User: What chemical problem does this site pose for a binder? The target is an Rpn family recombination-promoting nuclease/putative transposase from Faecalibacillus, possibly just one domain of it.

Target sequence: MILTNNLTSDSACRTFFSNDIYFASFSNAILFDGKQVIHPERLVRYENDMSLIIDDTKSAEDKKRRRDIVVKTDVDGVCCLFSIEHQSTIDKNMVIRCGNYEMLEYLKQLKNKKLKRLVPQVIIVFYTGDKKWNTPLELNDYFDIPEELKEYVNDWKIKVVDVKEIDTSKIKDEQTRSHPRDV

Starting 72-residue minibinder: SEQAERRRKFDEALAKAQKAIDRFLAAEKEGMEAKPKTTKEALETIKKVLLLLQDRNIKIDELEKAEKELLQ

Predicted starting complex, target first:
Amino acid sequence: MILTNNLTSDSACRTFFSNDIYFASFSNAILFDGKQVIHPERLVRYENDMSLIIDDTKSAEDKKRRRDIVVKTDVDGVCCLFSIEHQSTIDKNMVIRCGNYEMLEYLKQLKNKKLKRLVPQVIIVFYTGDKKWNTPLELNDYFDIPEELKEYVNDWKIKVVDVKEIDTSKIKDEQTRSHPRDV
Amino acid sequence: SEQAERRRKFDEALAKAQKAIDRFLAAEKEGMEAKPKTTKEALETIKKVLLLLQDRNIKIDELEKAEKELLQ
Repeated sequence: MILTNNLTSDSACRTFFSNDIYFASFSNAILFDGKQVIHPERLVRYENDMSLIIDDTKSAEDKKRRRDIVVKTDVDGVCCLFSIEHQSTIDKNMVIRCGNYEMLEYLKQLKNKKLKRLVPQVIIVFYTGDKKWNTPLELNDYFDIPEELKEYVNDWKIKVVDVKEIDTSKIKDEQTRSHPRDV
Repeated sequence: SEQAERRRKFDEALAKAQKAIDRFLAAEKEGMEAKPKTTKEALETIKKVLLLLQDRNIKIDELEKAEKELLQ
């Protein structure tokens, strides 16, 4: 306990993805096979204070806990939200946690009476633990579903990226345009 | 003796953890200062830095175990 208490801070991943070049590059690599869909110069930091979204009985500390990085940008002229959720350990309920975060965001958006269309959100779970991720990636894997009910039970899928399994050799090698002036 | 061996293992784990911390911090600083020109370059930098973070966390866990054994 003596020396390990002085080694406890681990905000480095959050600092790293606060850099727009790295956020955009990671998202393009993971979601779009390296194609330049997300542009770092167009990213806008999005407020992710969960205390504004949650209508439940969880403690104030949980409600005020800051999420990892969330940004807003356009894709094909449509405003979208992107977030990276860092995990150093496996959370076996990660599908439910991400689904809850996404639905709470849409409930927050519905409070804006001038909003004509919801703004969709994509969540990437970024996993840096040493064990292979071994819990469900979709909601239907948590259930035994009777056959006659399968077409009615809704699913929910998450994207988990294990840092050890990233294969950079297959990425389409398009230039990031943030440094040279582009259109 | 056994206590001297536990102290030696603790000192070794501490040195390994410090080296892993230093390597991660240096790589993180270099990555934040880099201006990668392609998505592939950027992702390779991300992967390198975050694997060094994983190694740091492993070495810290090993240090905590060695500390517990020393204090038994």

Reply: The binder has to cover a greasy surface, including the target's F16, F17, Y22 and F26, while accommodating nearby charges such as D130, K164 and D173. It approaches with two helices joined by a loop. All structures and binding effects here are computed, not measured.

User: Could A42T give the binder a tighter hold on the target?

Reply: No, the predicted hold is far looser, so the starting design stays. The binder's A42, in helix 2, rests against the target's Y22. With threonine, no reliable complex emerges, perhaps because a branched side chain needs more room than a methyl group.

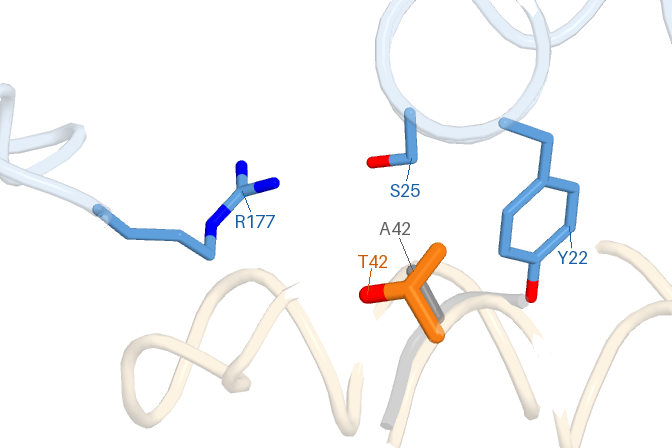
A42T near the target's Y22 and S25, with the old side chain gray, the new one orange and target residues blue. In every panel, a dashed line is a polar contact in that particular model; only those that persist from model to model count as bonds in the text.

User: True or false: Q54R strengthens binding.

Reply: False; predicted binding is essentially unchanged, and the mutation is left out. Glutamine in helix 2 hydrogen-bonds to the backbone of the target's T128 and G129. Arginine trades those bonds for a salt bridge with the target's D130, but also brings positive charge near its K164. Gains and losses may cancel.

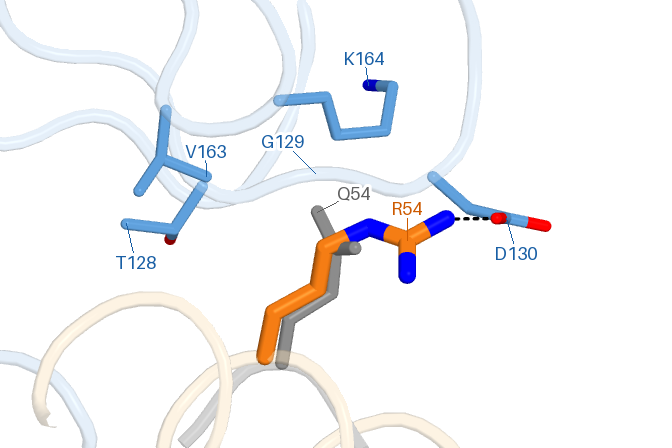
Q54R with the target's T128, G129, D130 and K164.

User: Would T39Q be considered an affinity-maturing change?

Reply: Yes, predicted affinity improves, making this the best design so far. At the start of helix 2, threonine touches the target's A29 and I171 and hydrogen-bonds to its Q36. Glutamine gives up those nonpolar contacts but keeps the Q36 bond, adding others to the target's N28 and G34 backbone. Its own backbone also bonds with that of the target's E174. The longer amide probably suits this polar rim by reaching more partners.

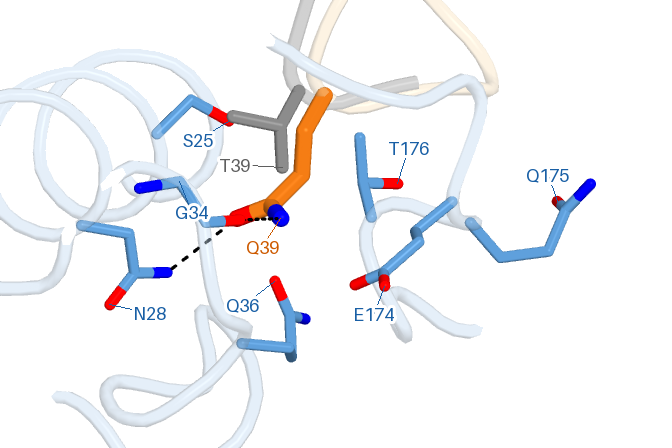
T39Q among the target's N28, G34, Q36 and E174.

User: With T39Q in place, any binding benefit from F10Y?

Reply: No benefit and no harm are predicted, so phenylalanine stays. It sits in helix 1 and touches the target's L3, whereas tyrosine makes no consistent contact. That peripheral touch seems to contribute little.

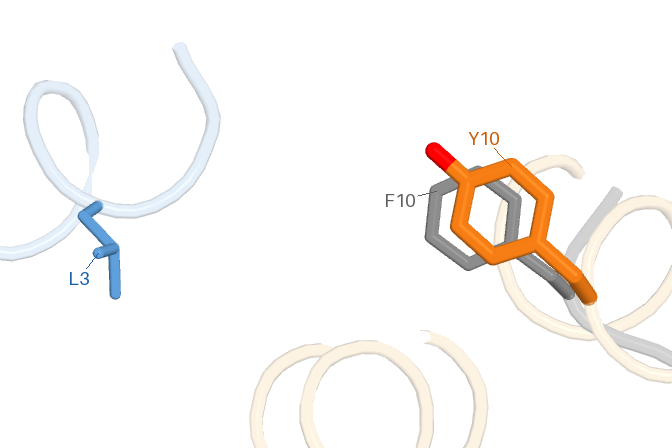
F10Y beside the target's L3.

User: Could Q54E tighten the hold?

Reply: No, the modelled hold is looser, and glutamine stays. It lies against the target's T128, V163 and K164 and bonds to the G129 backbone. Glutamate loses these contacts and puts negative charge near the target's D130. Unlike glutamine or arginine, it cannot donate a hydrogen bond, which together with the repulsion may explain the loss.

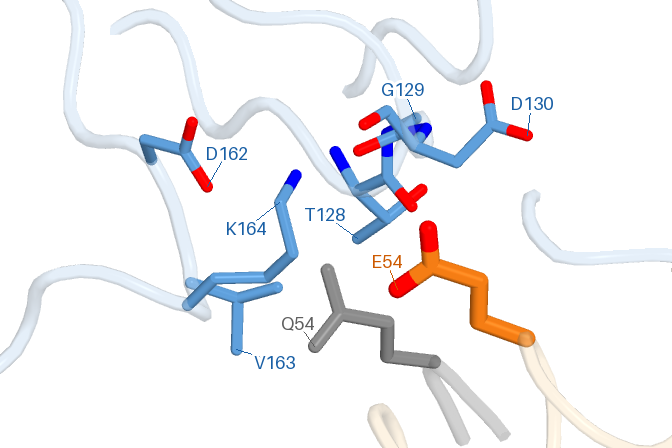
Q54E with the target's G129, D130 and K164.

User: True or false: P36S improves binding.

Reply: False; predicted binding gets much weaker, and the variant is set aside. The proline, in the binder's loop, leans on the target's Y22. Serine yields no dependable binding arrangement. Proline offers both a nonpolar ring and a restrained backbone, and either could matter.

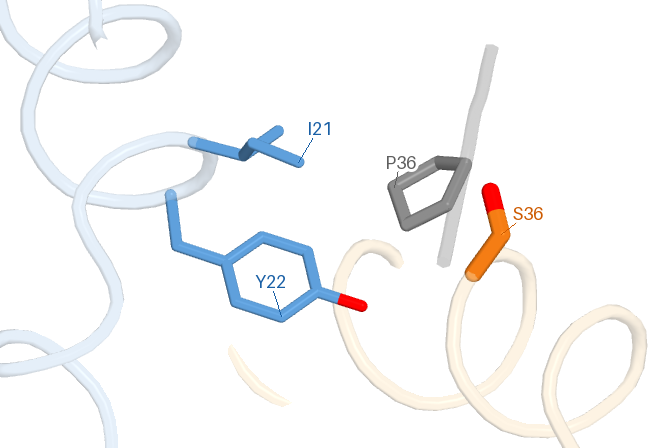
P36S laid onto the earlier design's pose, near the target's I21 and Y22.

User: Would M32D mature affinity?

Reply: No, it sharply erodes predicted affinity and is dropped. This helix 1 methionine lies across the target's T15, F16 and N19. With aspartate, the binder's placement becomes uncertain. A short, charged side chain is probably a poor cover for a phenyl ring, since burying it means shedding water.

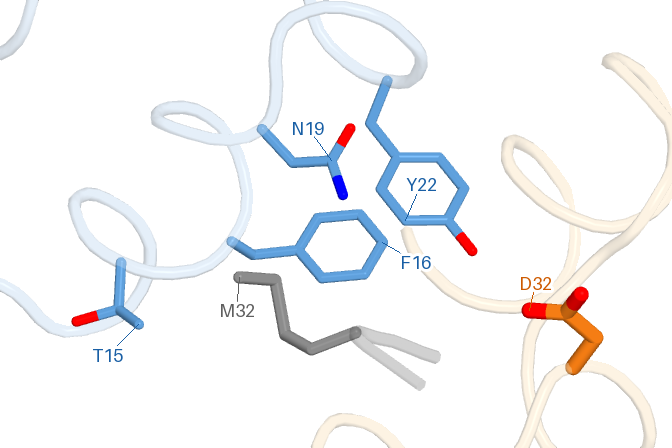
M32D laid onto the earlier design's pose, by the target's T15, F16 and N19.

User: Does binding benefit from P36L?

Reply: No, it is a large predicted liability, so proline stays. In place of the loop's contact with the target's Y22, there is again no trustworthy complex. Since polar serine and greasy leucine both fare badly, proline's shape or rigidity likely matters more than hydrophobicity alone.

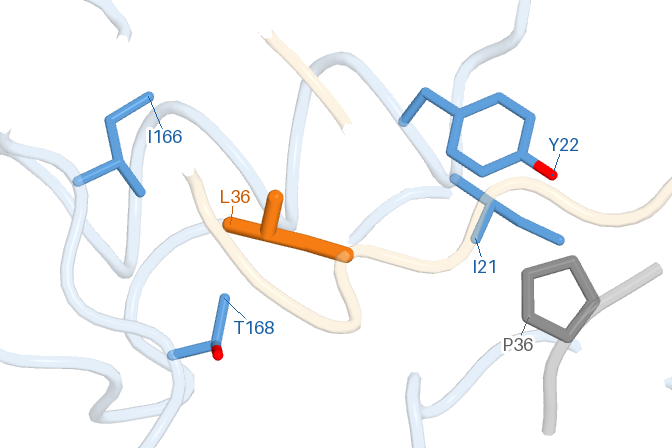
P36L laid onto the earlier design's pose, with the target's I21 and Y22.

User: Could L53S give a tighter hold?

Reply: Yes, the predicted hold is tighter, and L53S joins T39Q in the best design so far. Leucine in helix 2 touches the target's C13 and T128, whereas serine hydrogen-bonds to its S9. The binder's N57 also gains a bond to S9, and its L50 reaches the target's T128, though M32 and I46 lose contact with the target's F16. A small hydroxyl-bearing side chain may let the helix settle better against this polar spot.

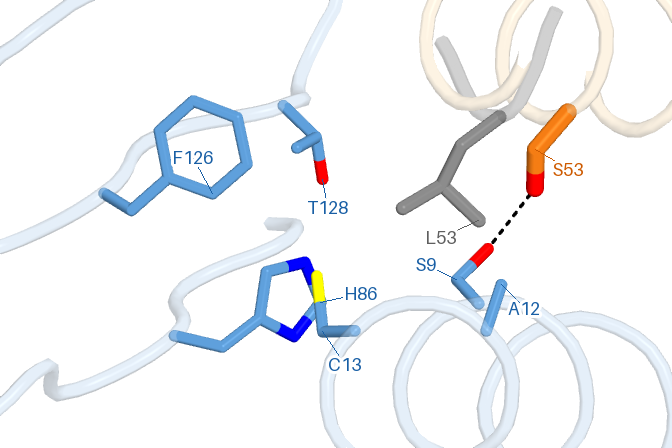
L53S near the target's S9, C13 and T128.

User: True or false: K35T strengthens binding.

Reply: False; computed binding is much weaker, and lysine stays. Neither residue at this loop position touches the target consistently, so direct contacts do not explain the result. The binder shifts, its Q39 losing the bond to the target's N28 and its K47 losing contact with the target's I166, while other contacts form. An altered loop shape is one possibility.

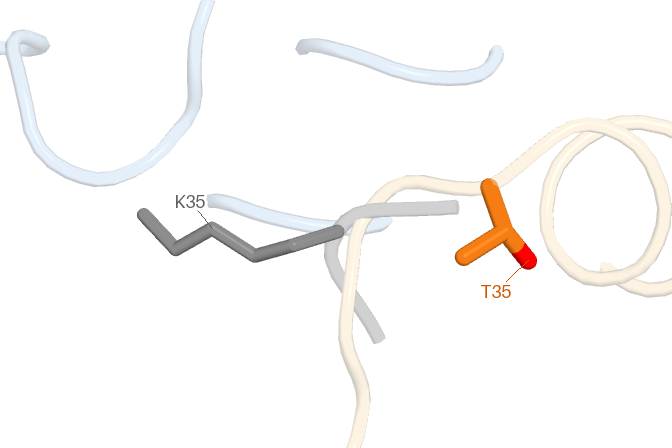
K35T with the old binder laid onto the new pose and no target residue close enough to draw.

User: Would A42V count as affinity-maturing?

Reply: No, predicted affinity falls steeply, and alanine stays. Where alanine meets the target's Y22, valine gives no credible bound arrangement. Valine resembles threonine in shape but lacks the hydroxyl, so the two results point to bulk or branching as the trouble.

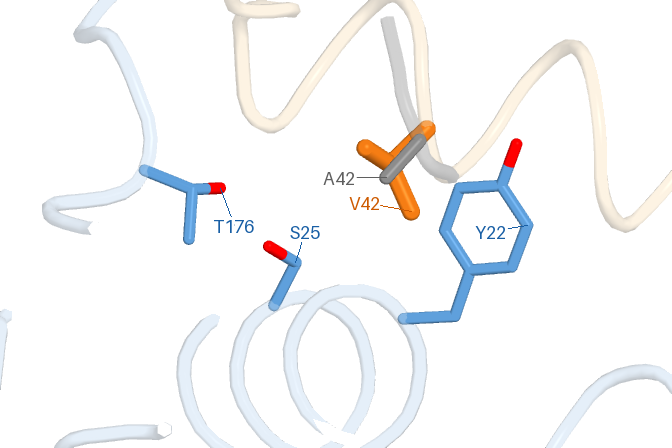
A42V beside the target's Y22 and S25.

User: Any binding benefit from R56S?

Reply: None. It is a major predicted liability and is not kept. In the best design so far, this helix 2 arginine touches the target's T8, and with serine the complex cannot be placed reliably. That modest contact hardly explains so large a loss, though arginine's reach or charge may matter.

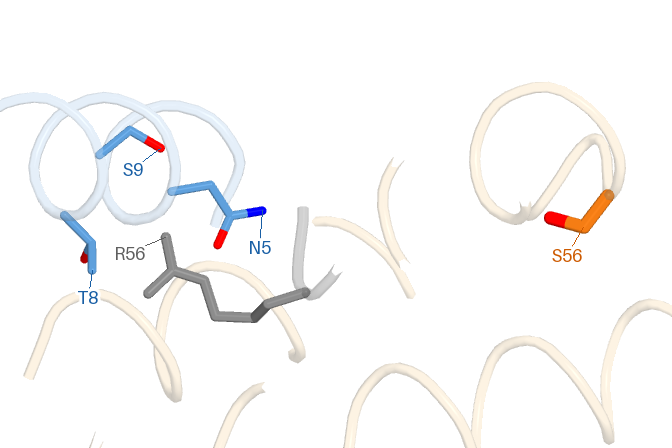
R56S laid onto the earlier design's pose, near the target's N5, T8 and S9.

User: Could I46Y make the hold tighter?

Reply: No, the expected hold is far looser, so isoleucine stays. From helix 2, it nestles against the target's F17 and Y22. Tyrosine leaves the binder without a convincing position. The aromatic cluster probably lacks room for another ring, or a partner for its hydroxyl.

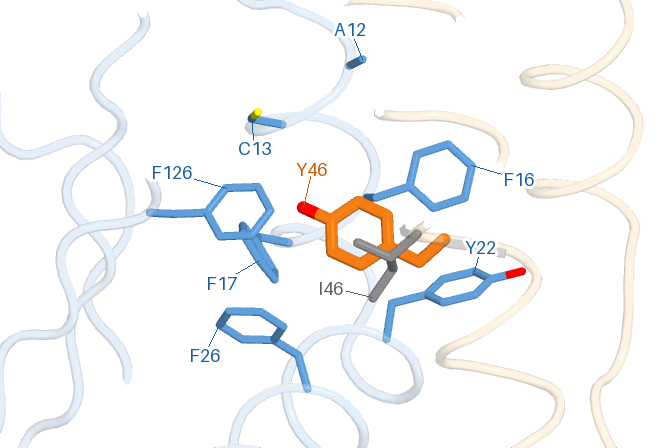
I46Y among the target's F16, F17, Y22 and F26.

User: True or false: E28F improves binding.

Reply: True, predicted binding improves, and E28F joins T39Q/L53S in the best design so far. Glutamate in helix 1 touches only the target's F16, while phenylalanine spans L7, A12, T15 and F16. Farther along the helix, the binder's L14, Q18 and I21 gain contact with the target's L3. Replacing a charge with a broad ring likely buries this mostly nonpolar patch and helps seat the target's N-terminal stretch.

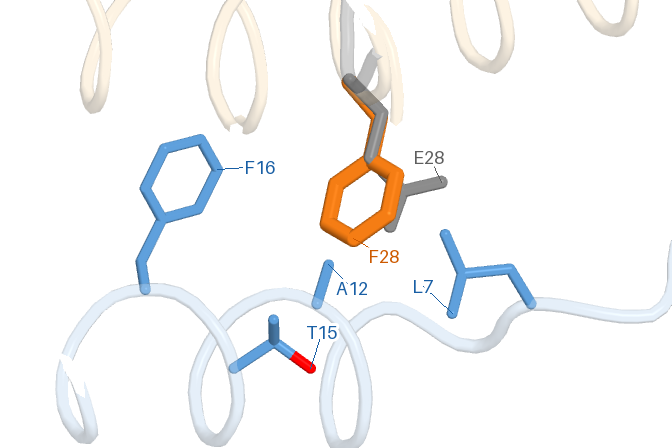
E28F with the target's L7, A12, T15 and F16.

User: Would F28D be an affinity-maturing change?

Reply: No, it greatly erodes predicted affinity, and phenylalanine stays. Aspartate only grazes the target's L7, A12 and F16, which the ring covers. The binder's L14 and Q18 also let go of the target's L3. Both acids trail phenylalanine here, suggesting that this patch favors nonpolar bulk.

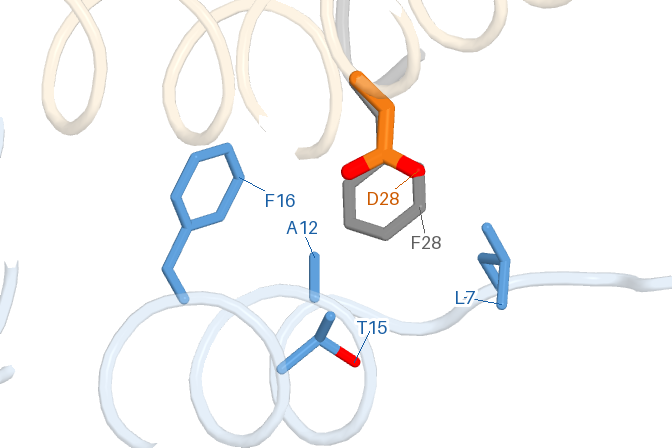
F28D with the target's L7, A12, T15 and F16.

User: Is there a binding benefit from I21L?

Reply: The prediction shows neither benefit nor harm, so isoleucine is retained. It lies in helix 1 against the target's L3 and N5, while leucine just brushes L3, T4 and N5. The exact fit at this edge appears to matter little.

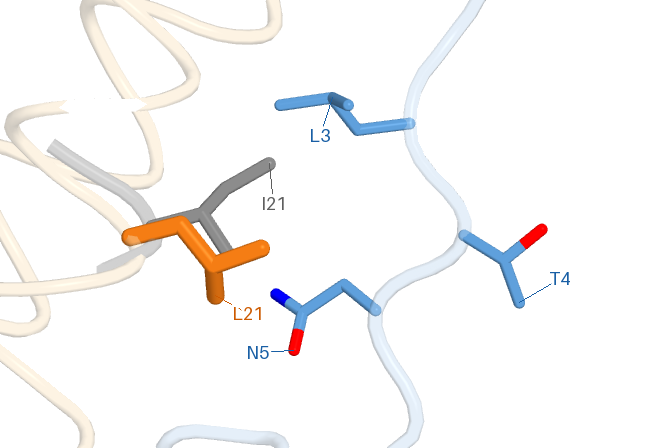
I21L near the target's L3, T4 and N5.

User: Which design is best overall, and what does this target want from a binder?

Reply: The best is E28F/T39Q/L53S, with a confidently modelled interface and far better predicted binding than the start.

Final sequence: SEQAERRRKFDEALAKAQKAIDRFLAAFKEGMEAKPKTQKEALETIKKVLLLSQDRNIKIDELEKAEKELLQ

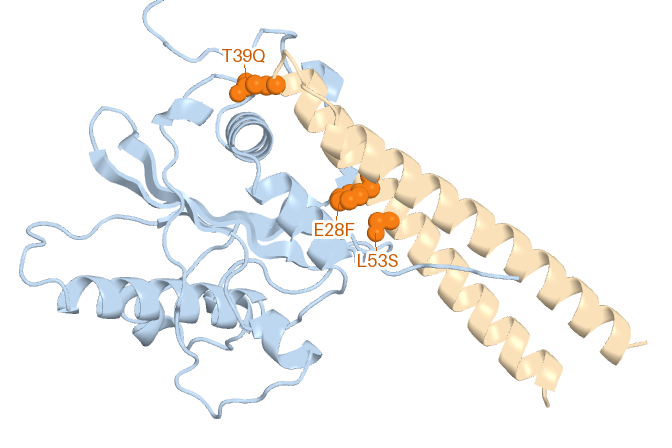
The final complex, with the target pale blue, the binder pale orange and the E28F/T39Q/L53S side chains as orange spheres.

The predictions favor a closely fitted nonpolar core. On the binder, that means an aromatic ring at 28 over the target's L7, A12 and F16, methionine at 32, and compact A42 and aliphatic I46 against the target's Y22. The binder's L43 and L50 extend this core, though neither is varied here.

Around it, they favor hydrogen bonding: binder Q39 toward the target's N28 and G34, a small S53 toward its S9, and a donor at 54, glutamine or arginine, by its T128 to D130 loop. They also favor keeping the binder's K35, P36 and R56, for less certain reasons, while positions 10 and 21 tolerate the conservative swaps tried.

They disfavor acids at binder positions 28, 32 and 54, branching at 42, tyrosine at 46, and replacing the loop's proline.